# Fitting a helical minibinder to VapC

How can a small helical protein cover a surface where greasy side chains alternate with charged groups and exposed backbone? Burying the first is favorable, but polar atoms that lose their water need new partners. This site on the tRNA(fMet)-specific endonuclease VapC, from the Terrabacteria group, poses that problem across helices, strands and loops.

Target sequence: MVTPYFFDSSALVKRYITESGTRWVTALTAPESAHSLLIARITWVEILSALARQQREGAVTAVQLLQAVQSFRYDLDTQYQVVELTPDLAEYAGHLVRAYPLRAYDAIQLAAALRVQAVLARAHATPLTFVCADERLLTVAQSAGLRVANPNTTP

Starting binder, 68 residues: MNPDLPPEEQYRELYRRLLSLSRGLRELYKEALASKGTPGENARFSREFASYFRAFAETFDLMENVRA

Modelled complex:
């Protein structure tokens, strides 16, 4: 069964930086898994920011950074379904920051995921799973009614 | 898919099919997110999501059979 997974940046970065949960995220995102993989448009910038920080801190070389960026670009062009940051989505994210204790980028991630789930629910399709390694955001997502998974705590 | 092809060519053909399905599903999500969600639109999206998810599952099963 194809499952729609929406990846927050905290989870997706594990595909490109080896850390806790990388094995699970890599298996789940493999093209052969045949899952629907969704991200917010802003996730591009968030992942690049995380990779650049790793290089500035000396955790990866400039070559490793370039390779990770190339991999991410390839996956973005061939595999990820992207939720665009429209004025309507930004407005909805604005409502979420007033309802929940969220940083702006977290609210945009949650807004994108909730909008996709609303589409799937209206279409009677398989429910979305929100994949996130940030416990604060994960708790809010669950409270907002999303199915959730944390790559740091899965076997 | 042509079962007379060598296994590695069968796998590449199925992988290209997955990429094509992924592009189509991307457009379906985009269209559905922009939709007002009328009952007629939701019924159409329901059929199209089911069709894409079925095609993904079938293609993946074929790819596993080639690798086995």
């Amino acid at each position: 069964m194809v499952t729609p997974y929406f990846f927050d940046s905290s989870a997706l970065v594990k595909r490109y930086i080896t850390e806790s949960g990388t094995r699970w995220v890599t298996a789940l995102t493999a093209p052969e898994s045949a899952h629907s993989l969704l991200i917010a448009r802003i996730t591009w910038v968030e992942i690049l920011s995380a990779l650049a920080r790793q290089q500035r801190e000396g955790a990866v070389t400039a070559v490793q950074l370039l390779q990770a960026v190339q991999s991410f670009r390839y996956d973005l062009d061939t595999q990820y379904q992207v939720v665009e940051l429209t004025p309507d989505l930004a407005e909805y994210a604005g409502h979420l920051v007033r309802a929940y204790p969220l940083r702006a980028y977290d609210a945009i991630q949650l807004a994108a995921a909730l909008r996709v789930q609303a589409v799937l629910a209206r279409a009677h399709a398989t429910p979305l799973t929100f994949v996130c390694a940030d416990e604060r955001l994960l708790t809010v997502a669950q409270s907002a009614g999303l199915r959730v998974a944390n790559p740091n705590t899965t076997p | 898919m042509n079962p007379d092809l060598p296994p590695e060519e069968q796998y590449r053909e199925l992988y290209r099919r997955l990429l094509s399905l992924s592009r189509g599903l991307r457009e379906l999500y985009k269209e559905a997110l922009a939709s007002k969600g009328t009952p007629g639109e939701n019924a159409r999206f329901s059929r199209e999501f089911a069709s894409y998810f079925r095609a993904f599952a079938e293609t993946f099963d074929l790819m596993e059979n080639v690798r086995a």

All structures and changes in binding described here are computed predictions, not measurements. Each design is made from, and compared with, the best one so far, called the incumbent. Residues belong to the binder unless identified as the target's.

## 1. R26A+Y29V

What happens when R26A+Y29V shortens two side chains on the first helix? Binding is predicted to weaken greatly. In the starting design, R26 hydrogen-bonds to the backbone of target Y80 and rests on target Q81. Y29 hydrogen-bonds to target S36 and lies against the target's L38, Q81 and V116. Neither new side chain can form such bonds, but the variant has no reliable placement, and the blame cannot be divided.

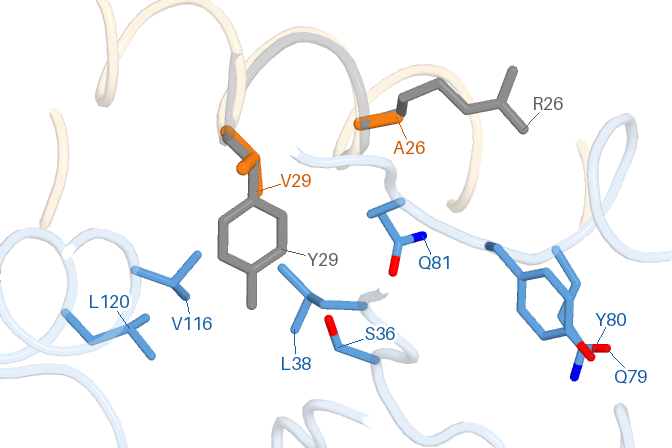
R26A+Y29V laid onto the earlier pose, with old side chains gray, new ones orange, and target residues including S36, Y80 and Q81 blue. Dashes in these pictures mark polar contacts in a single prediction; the text follows the consensus of the predictions, so the two can differ.

## 2. S22Y+R26V

How does S22Y+R26V fare, enlarging one residue and shrinking another a turn away? It ranks far lower. The incumbent's S22 hydrogen-bonds to target Q81 and the backbone of target Q79, beside the bond from R26. Removing both polar side chains may undo this attachment, although the new arrangement is too uncertain to confirm it.

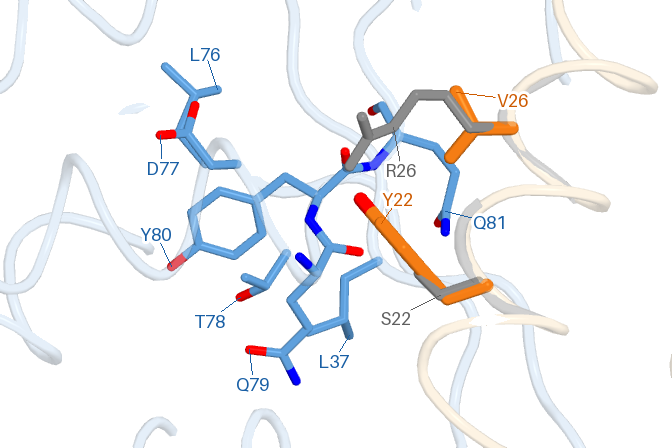
S22Y+R26V laid onto the earlier pose, near target Q79, Y80 and Q81.

## 3. S22F

What does S22F do with R26 left in place? It is predicted to be very harmful, so the starting design remains the incumbent. Phenylalanine replaces the small hydroxyl beside target Q79 and Q81 with a bulky ring, and no dependable complex emerges. Within this sequence, the ring apparently fails to make up for the serine.

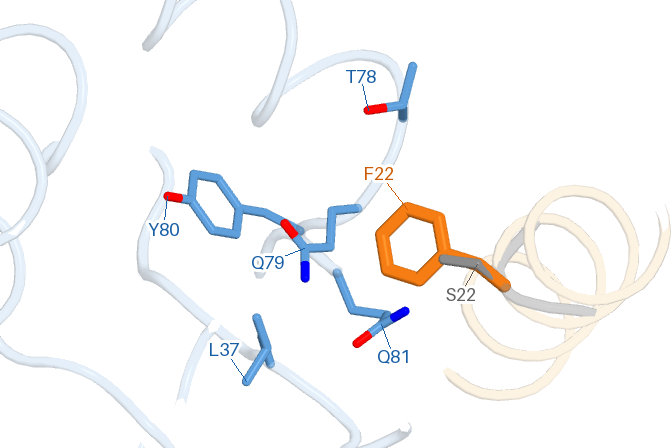
S22F laid onto the earlier pose, beside target T78, Q79 and Q81.

## 4. Y29I

Can an aliphatic side chain serve in place of a ring, as in Y29I? This design is predicted to bind much more weakly. Tyrosine offers both a hydroxyl for target S36 and a broad face for target L38 and V116. Isoleucine's contacts cannot be assigned with confidence, but the result suggests that hydrophobicity alone is insufficient here.

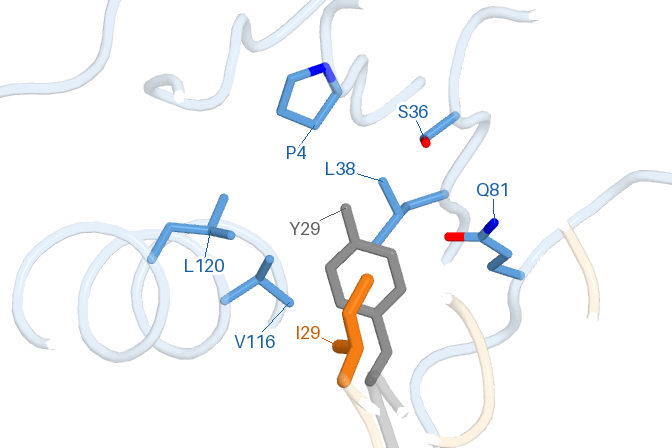
Y29I with target S36, L38, Q81 and V116.

## 5. R26N

What follows when R26N keeps the position polar but removes its charge? The design ranks far lower. Asparagine still touches target Q81, but bonds to the target backbone at V82 instead of Y80. Elsewhere, Y15 and F53 gain contacts, while the hydrogen bonds from S22 to target Q81 and from N42 to target R122 disappear. Arginine's reach may support an arrangement that a shorter side chain cannot.

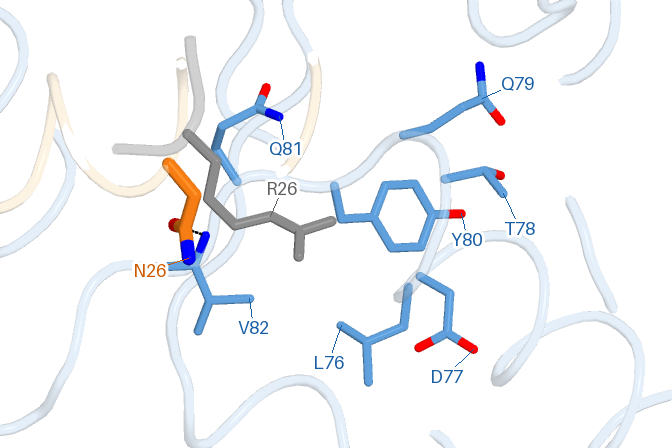
R26N beside target Y80, Q81 and V82.

## 6. Y11T+Y29H

How does the first helix respond to Y11T+Y29H, which trades two tyrosines for smaller polar residues? Predicted binding weakens sharply. The incumbent's Y11 hydrogen-bonds to target E32, and its Y29 to target S36. Threonine and histidine can form hydrogen bonds but may fall short of these partners. With no trustworthy structure, neither replacement can be singled out.

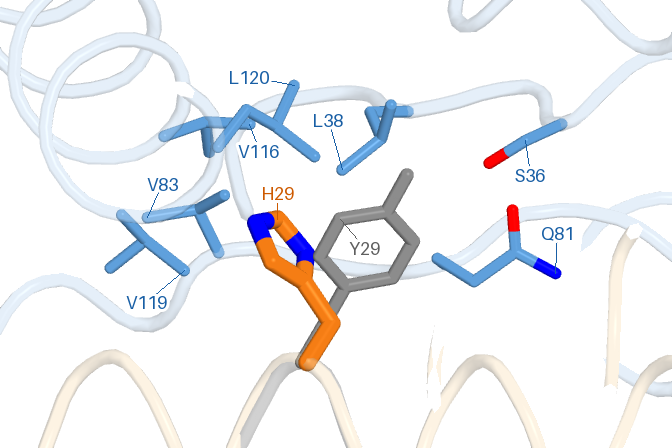
Y29H laid onto the earlier pose, among target S36, L38 and V116.

## 7. Y11N+F49W

What comes of changing both helices with Y11N+F49W? The pair is predicted to be very harmful. It removes the tyrosine that bonds to target E32 and enlarges F49, which nestles among the target's V119, L120, A123 and A125. Tryptophan might crowd that nonpolar patch, but the variant's placement is unresolved and either replacement could be responsible.

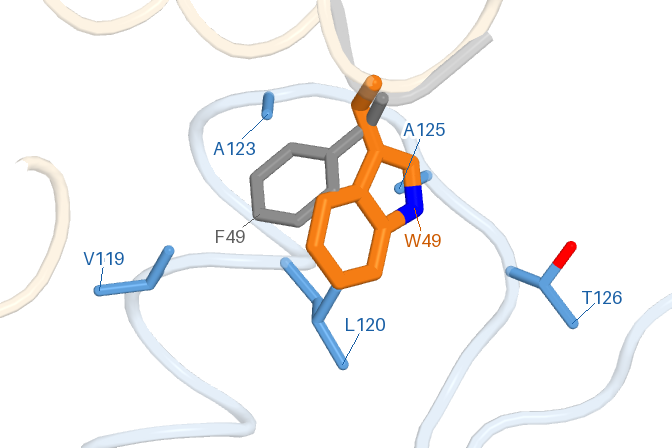
F49W laid onto the earlier pose, against target V119, L120, A123 and A125.

## 8. F56L

What is the effect of F56L, a smaller hydrophobic residue on the second helix? It is predicted to strengthen binding greatly, and this design becomes the incumbent. Leucine touches target V2 and A34, just as phenylalanine does. The differences lie elsewhere: L18 now meets target E32 and A34, and S22 rests against target Q79, although the S22 side chain and N42 lose hydrogen bonds to target Q81 and R122, respectively. Less bulk at position 56 may let the neighboring helix settle against the target.

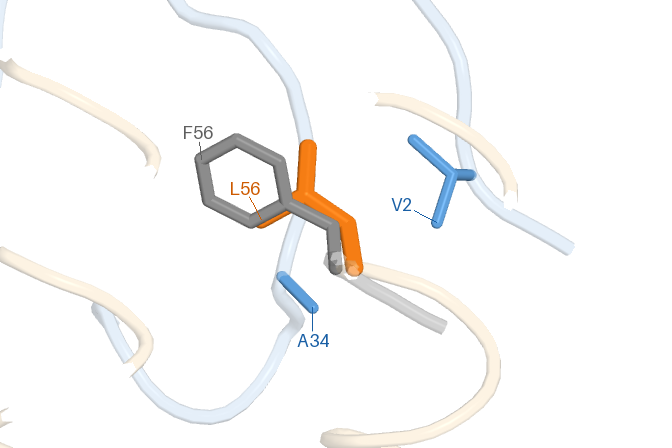
F56L beside target V2 and A34.

## 9. A32Y+S35W

With L56 carried forward, how does A32Y+S35W fare at the end of the first helix and the following loop? It ranks far below the incumbent. A32 sits against target V119, whereas S35 only grazes target R122. There may be too little room for these rings, though no reliable model shows where they go.

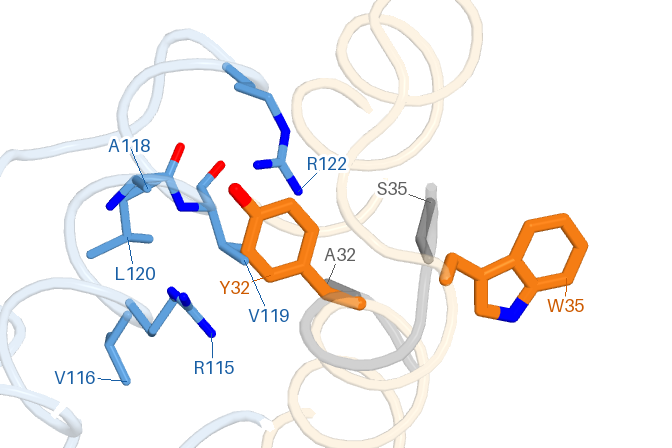
A32Y+S35W laid onto the earlier pose, near target V119 and R122.

## 10. R26I+L56W

Where does R26I+L56W rank, with more hydrophobic surface on each helix? It ranks far lower. In the incumbent, R26 bonds to the backbone of target L76 and leans on target Q81, despite the like charge of target R41 nearby. Isoleucine cannot supply that bond, and tryptophan puts bulk back beside target V2 and A34. Either could matter, and the new contacts remain uncertain.

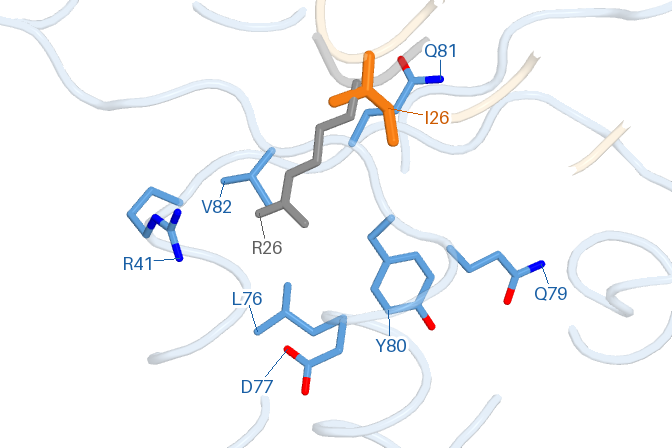
R26I with target R41, L76 and Q81.

## 11. L56E+F60W

What happens when L56E+F60W places an acid and a larger ring on the second helix? The design is predicted to bind much more weakly. E56 gives up leucine's contacts with target V2 and A34 and only brushes target Q81. W60 keeps target A34 but trades target S33 for P31, while the first helix loses contacts around target E32 and gains others near target T78. A charge plausibly suits leucine's nonpolar patch poorly, although its effect is not isolated.

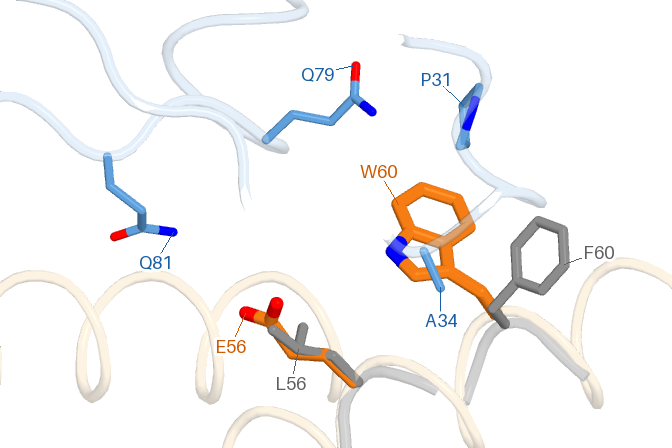
L56E+F60W near target P31, A34 and Q81, with the old binder laid onto the new pose.

## 12. S22F+F60R

How does S22F+F60R fare, adding a ring to one helix and taking one from the other? It is predicted to bind more tightly and becomes the incumbent. F22 keeps serine's contact with target Q79 and its main-chain hydrogen bond to target Q81, while also reaching target P31 and A34. R60 retains target A34 but not target S33. L25 gains target S36, and Y11 loses its bond to target E32.

Compare design 3, where S22F ranks far lower alongside F56 and F60. Perhaps the new ring fits near target A34 only once one or both of those rings are gone. Neither of the two new replacements can take the credit alone.

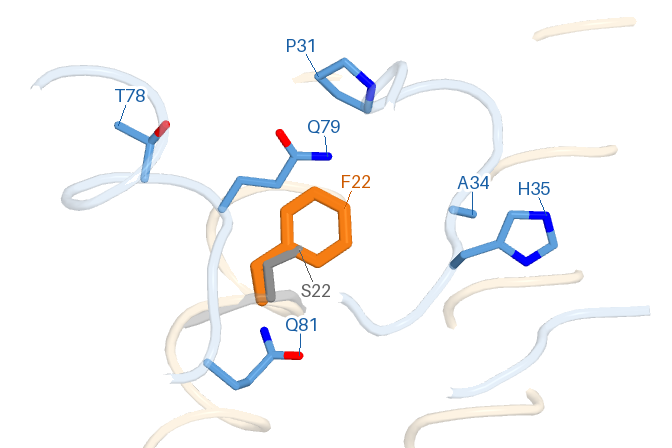
S22F among target P31, A34, Q79 and Q81.

## 13. R60M

What does R60M do by keeping a flexible chain without the charge? It is predicted to weaken binding greatly. The binder shifts, so that M60 meets target E46 and Y105 rather than target A34. L25, R26 and F53 lose their packing against target S36, Q81 and V2, respectively. Methionine may favor a competing placement, though arginine's modest contact does not itself explain so large a difference.

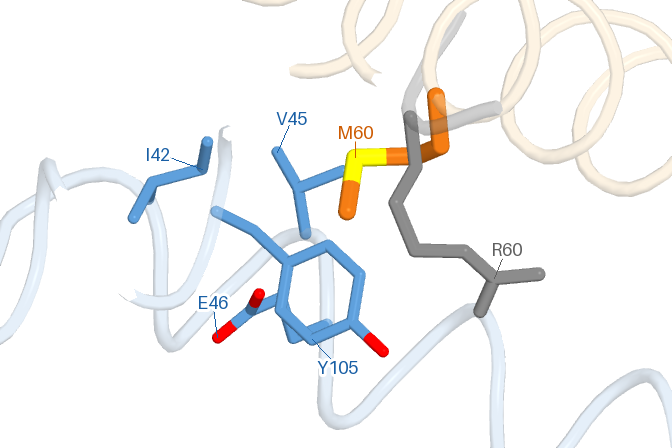
R60M near target E46 and Y105, with the old binder laid onto the new pose.

## 14. L33I

Does moving a side-chain branch with L33I matter, late in the first helix? The replacement is predicted to be harmless but no improvement, so the incumbent stays. Leucine touches the target's V83, R115, V116 and V119, whereas isoleucine keeps only V83 and R115 of that group. The lost packing seems to contribute little.

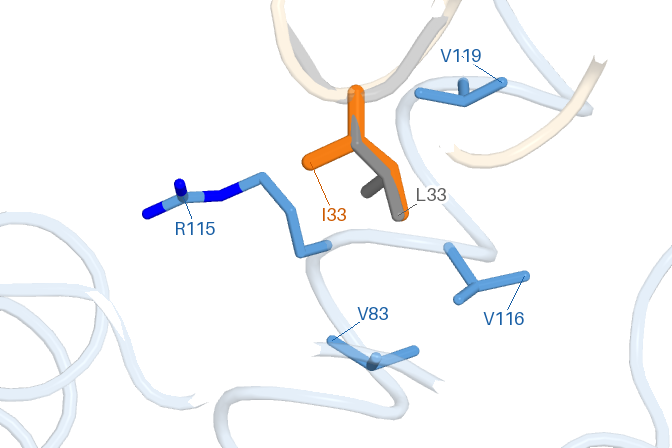
L33I with target V83, R115, V116 and V119.

## 15. F53W+A57K

What results from enlarging two second-helix residues with F53W+A57K? Predicted binding is about the same, and the pair is not carried forward. W53 keeps phenylalanine's contacts with target V2 and P4, reaches target S36 and hydrogen-bonds to target T126. K57, like alanine, scarcely reaches target V2. R60 gains a bond to the backbone of target S33, but L25 leaves target S36. Added contacts need not bring a higher rank.

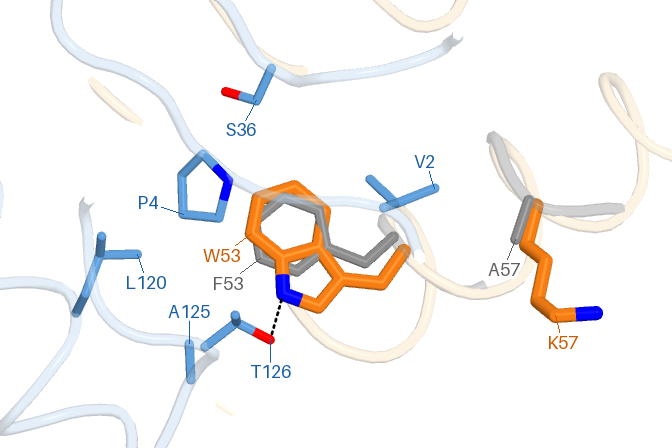
F53W+A57K near target V2, P4, S36 and T126.

## 16. L33V

What if L33V shortens position 33 by a carbon? The design ranks about level with the incumbent, which stays. Of leucine's partners, valine retains only target R115, and L25 again parts from target S36. Together with design 14, this suggests that the exact shape of this aliphatic side chain matters little.

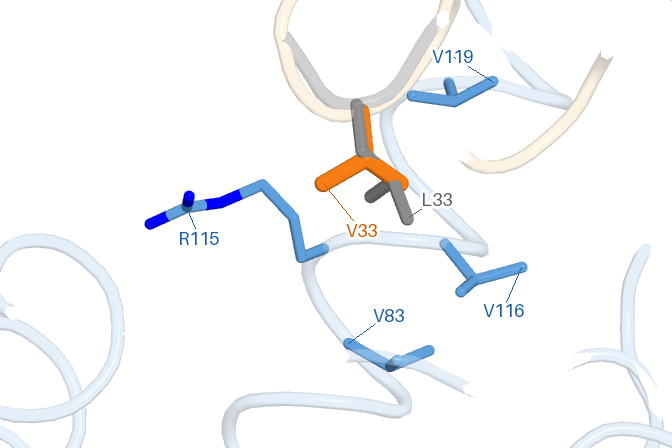
L33V with target V83, R115, V116 and V119.

## 17. L19K+F45V

How does L19K+F45V fare, adding charge to the first helix and trimming the second? It is predicted to be harmless, without displacing the incumbent. L19 only skims target Y74 and T78, while lysine lies against that threonine. Position 45 hardly meets target A123 with either side chain. A few contacts change elsewhere, including a restored bond from Y11 to target E32. Both positions are peripheral, which probably explains their tolerance.

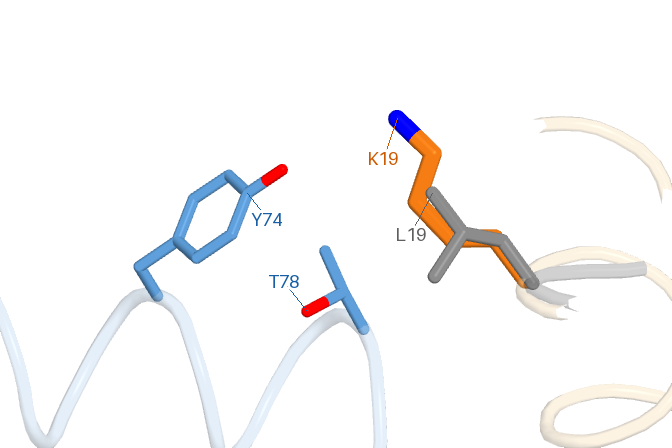
L19K beside target Y74 and T78.

## What this target wants from a binder

The best design overall is design 12, which carries S22F+F56L+F60R and is predicted to bind far more tightly than the start.

Its sequence: MNPDLPPEEQYRELYRRLLSLFRGLRELYKEALASKGTPGENARFSREFASYFRALAETRDLMENVRA

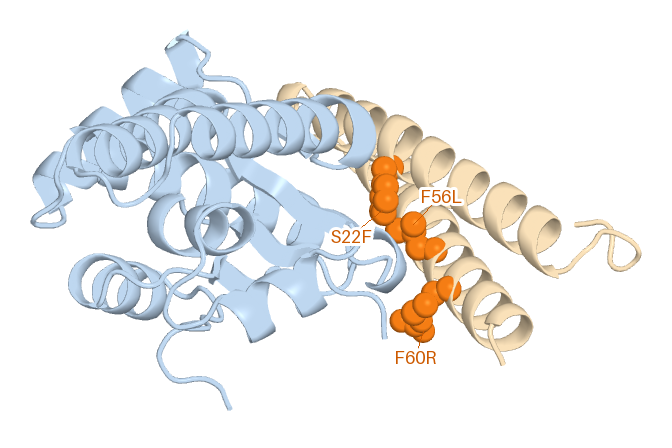
The whole final complex, with the target pale blue, the binder pale orange and the side chains of S22F+F56L+F60R as orange spheres.

On the first helix, the predictions favor arginine at 26, reaching the backbone of target L76 and Y80, and tyrosine at 29, combining a bond to target S36 with nonpolar packing. Every design that replaces either ranks far lower. Phenylalanine at 22, spanning target P31, A34 and Q79, is favored in company with L56 and R60, but not in the starting sequence.

On the second helix, they favor hydrophobic side chains of suitable size. F49 covers the patch around target L120, phenylalanine or tryptophan at 53 meets target V2 and P4, and leucine outranks phenylalanine at 56. At 60, arginine is strongly preferred to methionine.

Position 33 accepts leucine, isoleucine or valine, and positions 19, 45 and 57 tolerate the replacements tried. The predictions argue against shortening R26 or Y29 and, on the less certain evidence of paired replacements, against large rings at 32 and 35, tryptophan at 49, and tryptophan or glutamate at 56.